# Nanobody substitutions at the surface of a Stormageddonvirus head-to-tail stopper

The nanobody covered a surface of strands and adjoining loops, mixing aromatic, aliphatic and charged side chains, on the Stormageddonvirus head-to-tail stopper (possibly one domain of the protein). All structures and effects on binding were computational predictions, not measurements.

Target: MYIRSCKGHRPPSLTEEIPMNDMMHRPEVSFPLRAIGKGEYEGTKVINGTKVVMNADKSMWAENTWSLHVWTVKADEDGYERYTLIHKSTEWSLKDCRMQAKMIATYEI

Starting nanobody: QVQLVESGGGLVQPGRSLRLSCAASGYIGSSNLMAWYRQAPGKQRELVASIISRSMREYADSVKGRFTISRDNGKNTVYLQMNSLKPEDTAVYYCNVWDNDYWGQGTQVTVSS

A model of the two together, with the target as the first chain:
Amino acid sequence: MYIRSCKGHRPPSLTEEIPMNDMMHRPEVSFPLRAIGKGEYEGTKVINGTKVVMNADKSMWAENTWSLHVWTVKADEDGYERYTLIHKSTEWSLKDCRMQAKMIATYEI
Amino acid sequence: QVQLVESGGGLVQPGRSLRLSCAASGYIGSSNLMAWYRQAPGKQRELVASIISRSMREYADSVKGRFTISRDNGKNTVYLQMNSLKPEDTAVYYCNVWDNDYWGQGTQVTVSS
Repeated sequence: MYIRSCKGHRPPSLTEEIPMNDMMHRPEVSFPLRAIGKGEYEGTKVINGTKVVMNADKSMWAENTWSLHVWTVKADEDGYERYTLIHKSTEWSLKDCRMQAKMIATYEI
Repeated sequence: QVQLVESGGGLVQPGRSLRLSCAASGYIGSSNLMAWYRQAPGKQRELVASIISRSMREYADSVKGRFTISRDNGKNTVYLQMNSLKPEDTAVYYCNVWDNDYWGQGTQVTVSS
């Protein structure tokens, strides 16, 4: 099992010494999340040559609690897939999951 | 805490099929990774298959095309369908979820003539 906790959900930071306008003006990357079951949403997209999957899931135990997981996908020589978790967060709503998915797709992949 | 109970093992002839079940106490959500592992005597425990969502599955090379991992809708149960069983599949099979240090007793699968 290669999946480890990953905390890469922050947007790119600016440094005070070198403002990098090109990094701050990245073209927005949409990442649609569609229902795959009750309270279960998923999207798949290739971003910068990397296949990415995102899952947004509603908690059954707590109101206003959603989880967002972001995975990168590699295929081995034999074509089977391996998944690496690069982001895990708790969000207030599906809307917030969608907003975070877009931010990750734009700035962290 | 999540507790996991494996079942469905048995003694079967090569080429036959078995279906293993893993029942989890408590709900962890569809995005939690659940996986099947196996350990033969004298060998290290190895990953067999994992399921992350309804559509995201991984398989070890040795079982690809023969084993299928799945999960029931809205239930804390994961299955491993094992087809075309070979003697080298003989092991104790365990299930687990990501980040959980608890291991159940496993279920024995023996494939022999």

Numbering is sequential along each chain. Each mutant was built on and compared with the best design so far, called the reference.

## S31D+S53A

In the binder's CDR1, S31 lay against target N55 and H69 and hydrogen-bonded to D57 and H69. In CDR2, S53 hydrogen-bonded to target E42. S31D+S53A made for a better predicted binder and became the reference.

D31 kept the H69 bond and formed a salt bridge with target K88, which may have offset A53's inability to bond to E42. Binder N32 gained a hydrogen bond to D57, while Y27 lost target M60, and S30 its E40 packing and D57 bond.

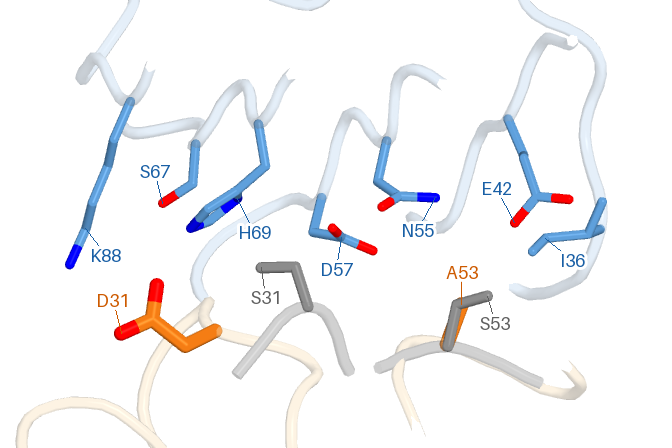
S31D+S53A near target E42, H69 and K88, with old side chains gray, new ones orange and target residues blue. Each close-up shows one of several predicted models, with close polar atoms joined by dashes; the description keeps to bonds found in a majority of the models.

## Y27E+N32L

In CDR1, Y27 rested on target W61, and N32 touched and hydrogen-bonded to target D57. With Y27E+N32L, binding was expected to increase greatly, and this mutant became the reference.

L32 settled against target N55 and H69, E27 had no stable contact, and the D31 bridge to K88 disappeared. Leucine's nonpolar packing against the histidine ring was a plausible source of the gain, although neither substitution was tested alone.

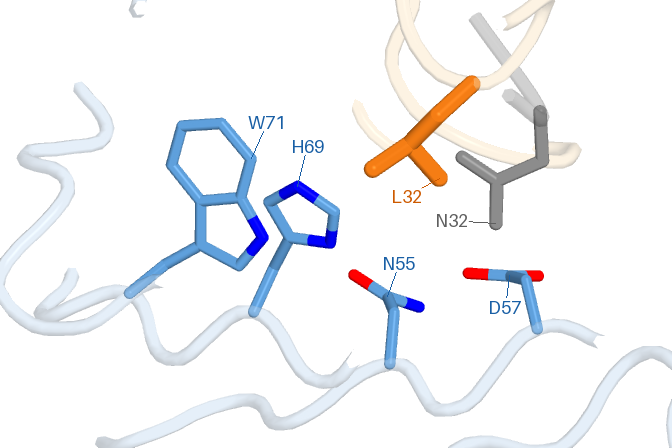
N32L beside target N55, D57 and H69.

## S55H+W98A

CDR2 residue S55 had no persistent contact, whereas W98 in CDR3 lay against target C6, H69, W71 and L85. The substitutions sharply reduced predicted affinity.

The binder shifted, and neither new residue engaged the target consistently. Removing the broad indole ring probably left a largely nonpolar patch unfilled.

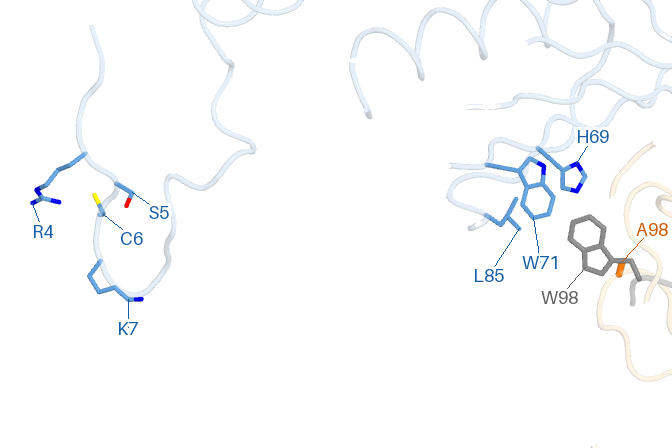
W98A beside target C6, H69, W71 and L85.

## E58S+D101Y

E58 in CDR2 formed salt bridges with target R4 and R82, and D101 in CDR3 paired with target K7. The modelled interaction suffered badly with E58S+D101Y.

No reliable binding mode emerged. Both substitutions removed negative charge facing basic target residues, a likely cause.

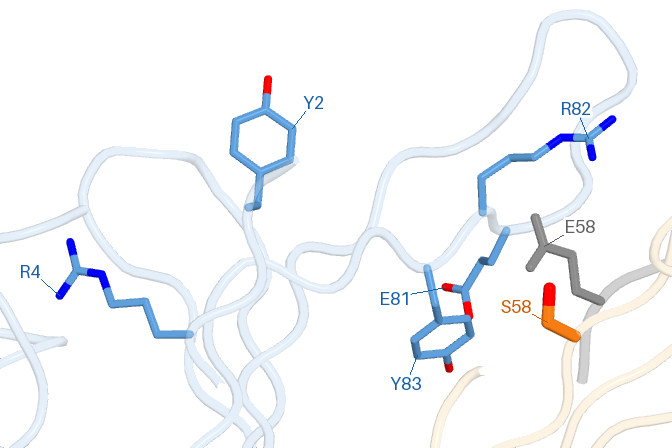
E58S near target R4 and R82.

## M56F+W98Y

M56 in CDR2 nestled against target V53, W71 and Y83, and W98 also touched W71. M56F+W98Y made for a much worse predicted binder.

The model could not place it with confidence. Both positions stayed largely hydrophobic, so shape may have mattered: phenylalanine is more rigid than methionine, and tyrosine covers less area than tryptophan.

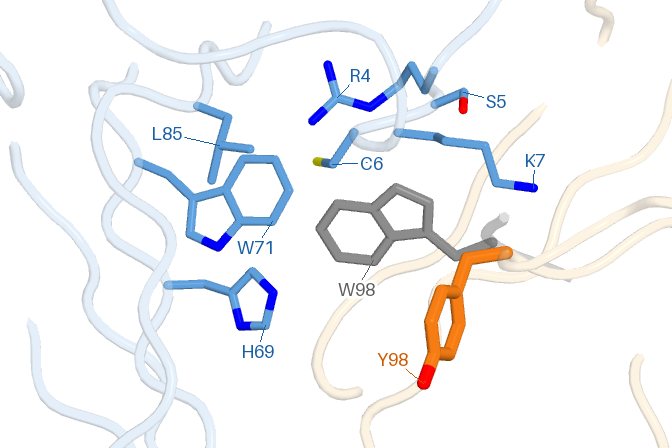
W98Y, laid onto the reference pose, near target C6, H69, W71 and L85.

## L32W+I52M

L32 contacted target N55 and H69, while I52 in CDR2 leaned on target W71 and Y83. Binding of this mutant was expected to fall far below that of the reference.

Its orientation was unresolved. Tryptophan may have crowded the leucine site, or flexible methionine may have fitted the aromatic rings less well than branched isoleucine.

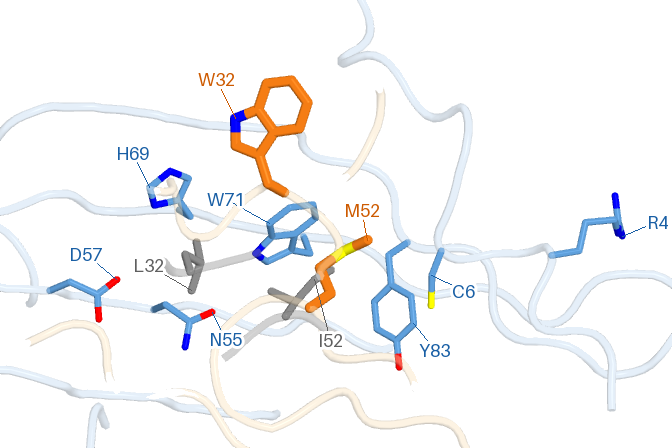
L32W+I52M near target N55, H69, W71 and Y83.

## L32R+D99G

L32 sat on target N55 and H69, and D99 in CDR3 lay against target K7. The substitutions greatly lowered predicted affinity.

No dependable complex was obtained. Arginine put a long, charged group at a packing site, while glycine removed an acid near K7 and may have loosened CDR3.

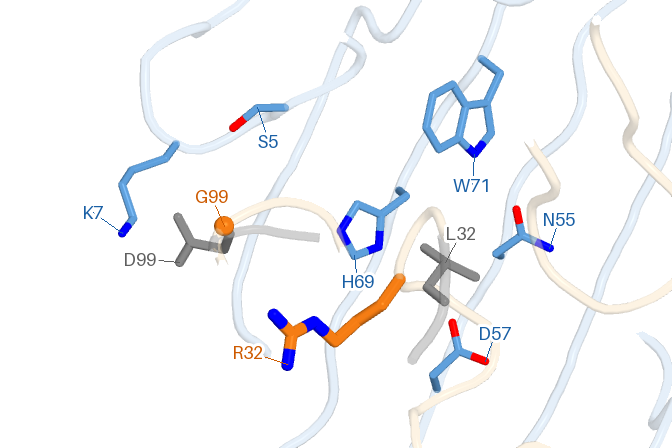
L32R+D99G, laid onto the reference pose, near target K7, N55 and H69.

## L32I+E58D

These conservative substitutions altered L32, next to target N55 and H69, and E58, paired with target R4 and R82. The computed interaction suffered severely.

The binder found no convincing placement. With charge and hydrophobicity preserved, geometry was the likely problem: isoleucine branches closer to the backbone, and aspartate has a shorter reach.

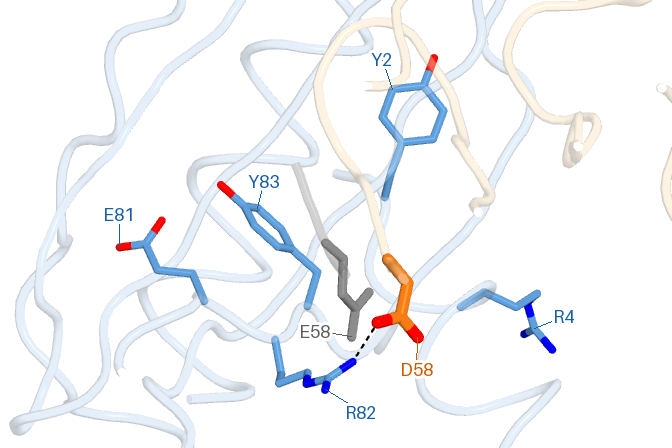
E58D near target R4 and R82.

## G26S+L33M

In CDR1, G26 only grazed target W61, and L33 only grazed target W71. G26S+L33M made for a far poorer predicted binder.

Neither new residue held a contact, the binder moved, and W98 lost target H69. The original residues may have supported the loop's conformation, making the effect indirect.

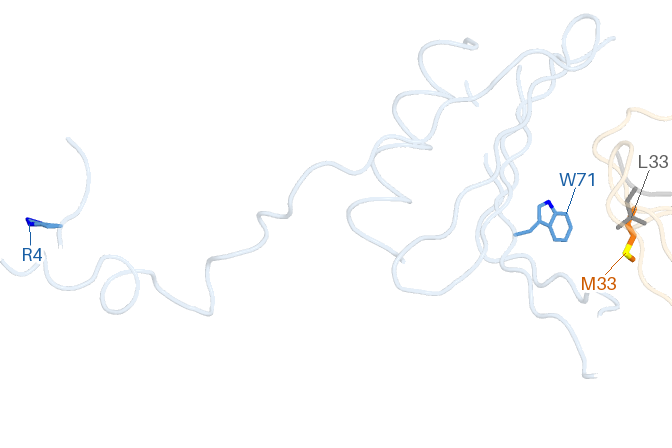
L33M near target R4 and W71.

## I28G+R54K

The backbone of I28 in CDR1 hydrogen-bonded to target W61, and R54 in CDR2 formed a salt bridge with target E40. Binding was expected to decrease markedly with I28G+R54K.

G28 merely brushed W61, and K54 only skimmed target I36 and E40. Glycine may have made the backbone too mobile, and lysine apparently could not reproduce the reach and bonding geometry of arginine.

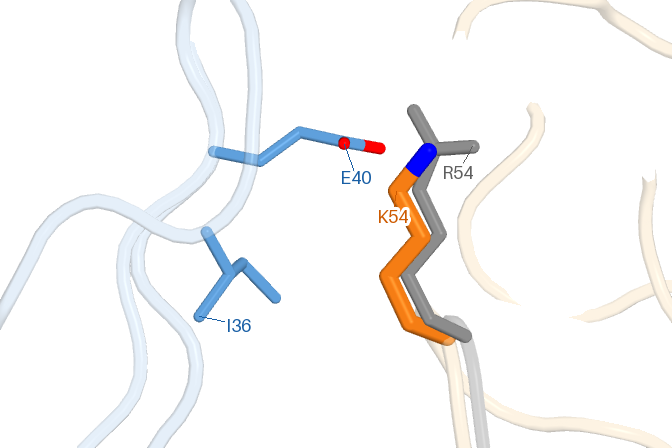
R54K near target I36 and E40.

## I52D+D101Q

I52 packed against target W71 and Y83, and D101 paired with target K7. The substitutions strongly reduced predicted affinity.

The model settled on no clear arrangement. Burying aspartate against aromatic rings was probably costly, and neutral glutamine could not retain the salt bridge.

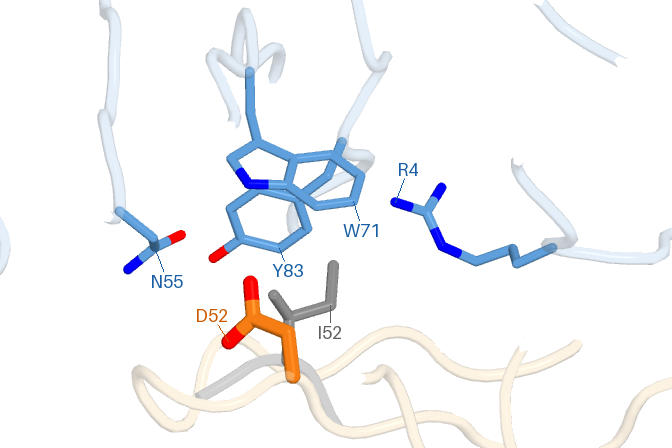
I52D, laid onto the reference pose, near target W71 and Y83.

## A53S+D99G

A53 lightly touched target I36, E42 and N55, and D99 rested on target K7. With A53S+D99G, which restored the starting serine, the modelled interaction suffered greatly.

S53 made only glancing contact with E42 and N55, and G99 with target R4. The binder shifted, its S55 bonding to E42 while L32 left N55 and H69. The lost packing probably outweighed the new bond.

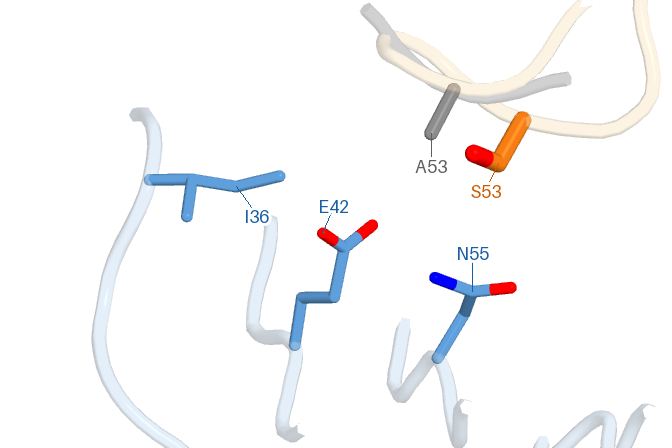
A53S near target I36, E42 and N55.

## L33E+D99E

L33 lay at the fringe of target W71, and D99 against target K7. L33E+D99E made for a much weaker predicted binder.

E33 had no lasting contact, and E99 formed a salt bridge with target K88 instead of touching K7. That bridge evidently did not compensate, perhaps because a charge at position 33 disturbed the binder's own packing.

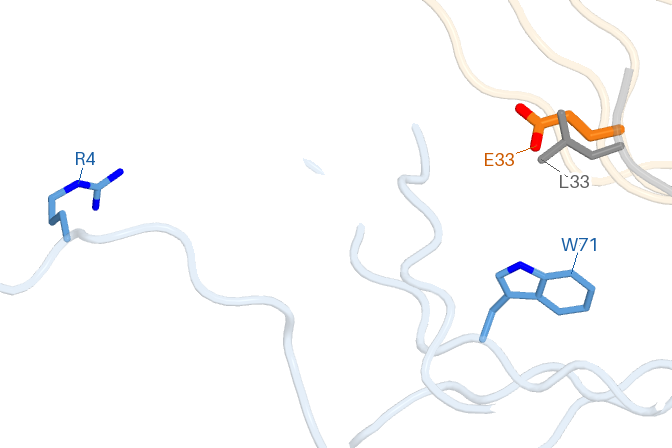
L33E near target R4 and W71.

## L32Y+E58D

L32 packed against target N55 and H69, and E58 reached target R4 and R82. Binding of L32Y+E58D was expected to drop steeply.

No trustworthy pose resulted. Tyrosine may have been too bulky, or aspartate too short. E58D was shared with L32I+E58D and could have accounted for both outcomes.

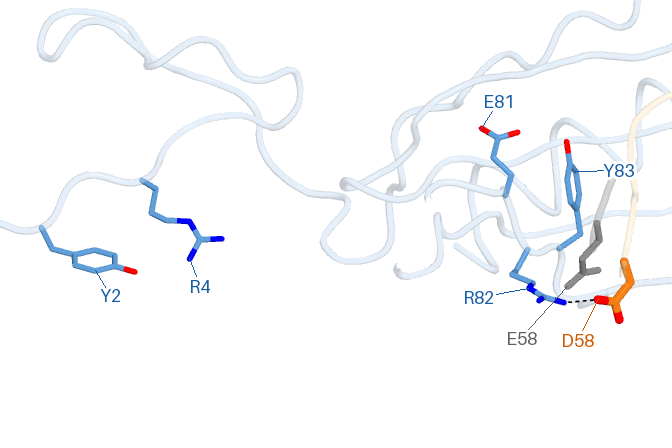
E58D beside target R4, R82 and Y83.

## I28F+D101Y

I28 bonded through its backbone to target W61, and D101 through its carboxylate to target K7. The substitutions lowered predicted affinity by a wide margin.

Neither aromatic replacement maintained a contact. As in the other D101 mutants, losing the charge opposite K7 probably contributed, and phenylalanine may have repositioned CDR1.

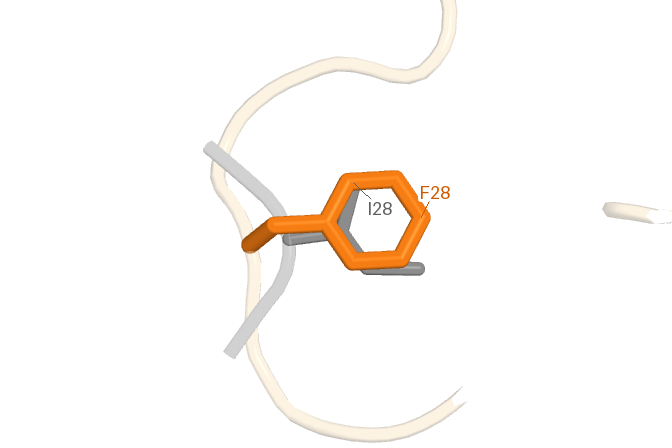
I28F, with no target residue close enough to be drawn.

## R54N+R57E

In CDR2, R54 paired with target E40, while R57 only brushed target E81 and Y83. The computed interaction suffered heavily with R54N+R57E.

The binding mode became uncertain. Asparagine could not form the E40 salt bridge, and E57 may have been repelled by E81.

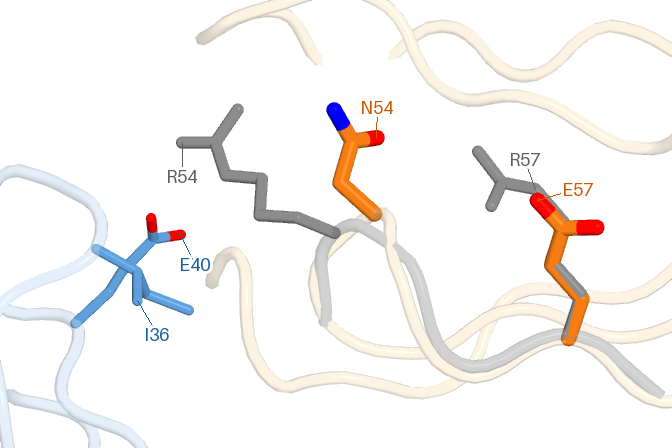
R54N+R57E, laid onto the reference pose, near target I36 and E40.

## Final design and interface preferences

The best design carried Y27E+S31D+N32L+S53A. It was predicted to bind far better than the starting nanobody, with moderate confidence in the interface.

Final nanobody: QVQLVESGGGLVQPGRSLRLSCAASGEIGSDLLMAWYRQAPGKQRELVASIIARSMREYADSVKGRFTISRDNGKNTVYLQMNSLKPEDTAVYYCNVWDNDYWGQGTQVTVSS

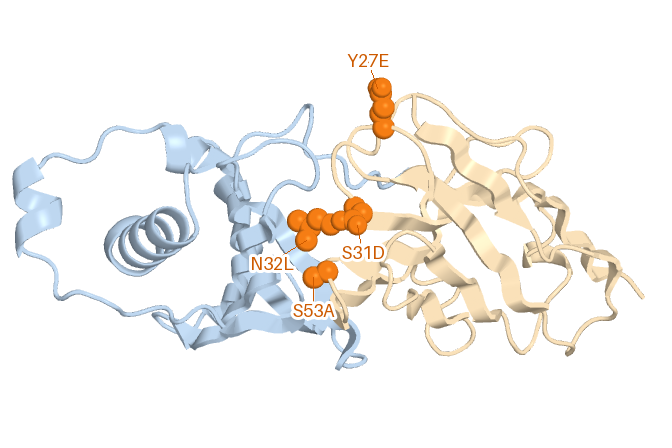
The final complex, with the target pale blue, the binder pale orange and side chains that differ from the start as orange spheres.

Because substitutions came in pairs, preferences at individual positions remained inferences. The predictions favored a closely fitted hydrophobic center: binder I52 and M56 on target W71 and Y83, the large W98 ring on C6, H69, W71 and L85, and the medium-sized L32 on N55 and H69.

Around it, they favored complementary charges of suitable length: binder R54 opposite target E40, E58 opposite R4 and R82, and D99 and D101 beside K7. The I28 backbone bonded to target W61. The framework also took part, with salt bridges from binder D61, K64 and K75 to target R82, D76 and E40, respectively, although these positions were not varied.

The predictions argued against resizing or charging the hydrophobic residues, neutralizing or shortening the salt-bridging ones, and altering G26, I28 or L33, which may shape CDR1. Even conservative replacements were poorly tolerated, and a new polar contact did not rescue mutants that lost established packing.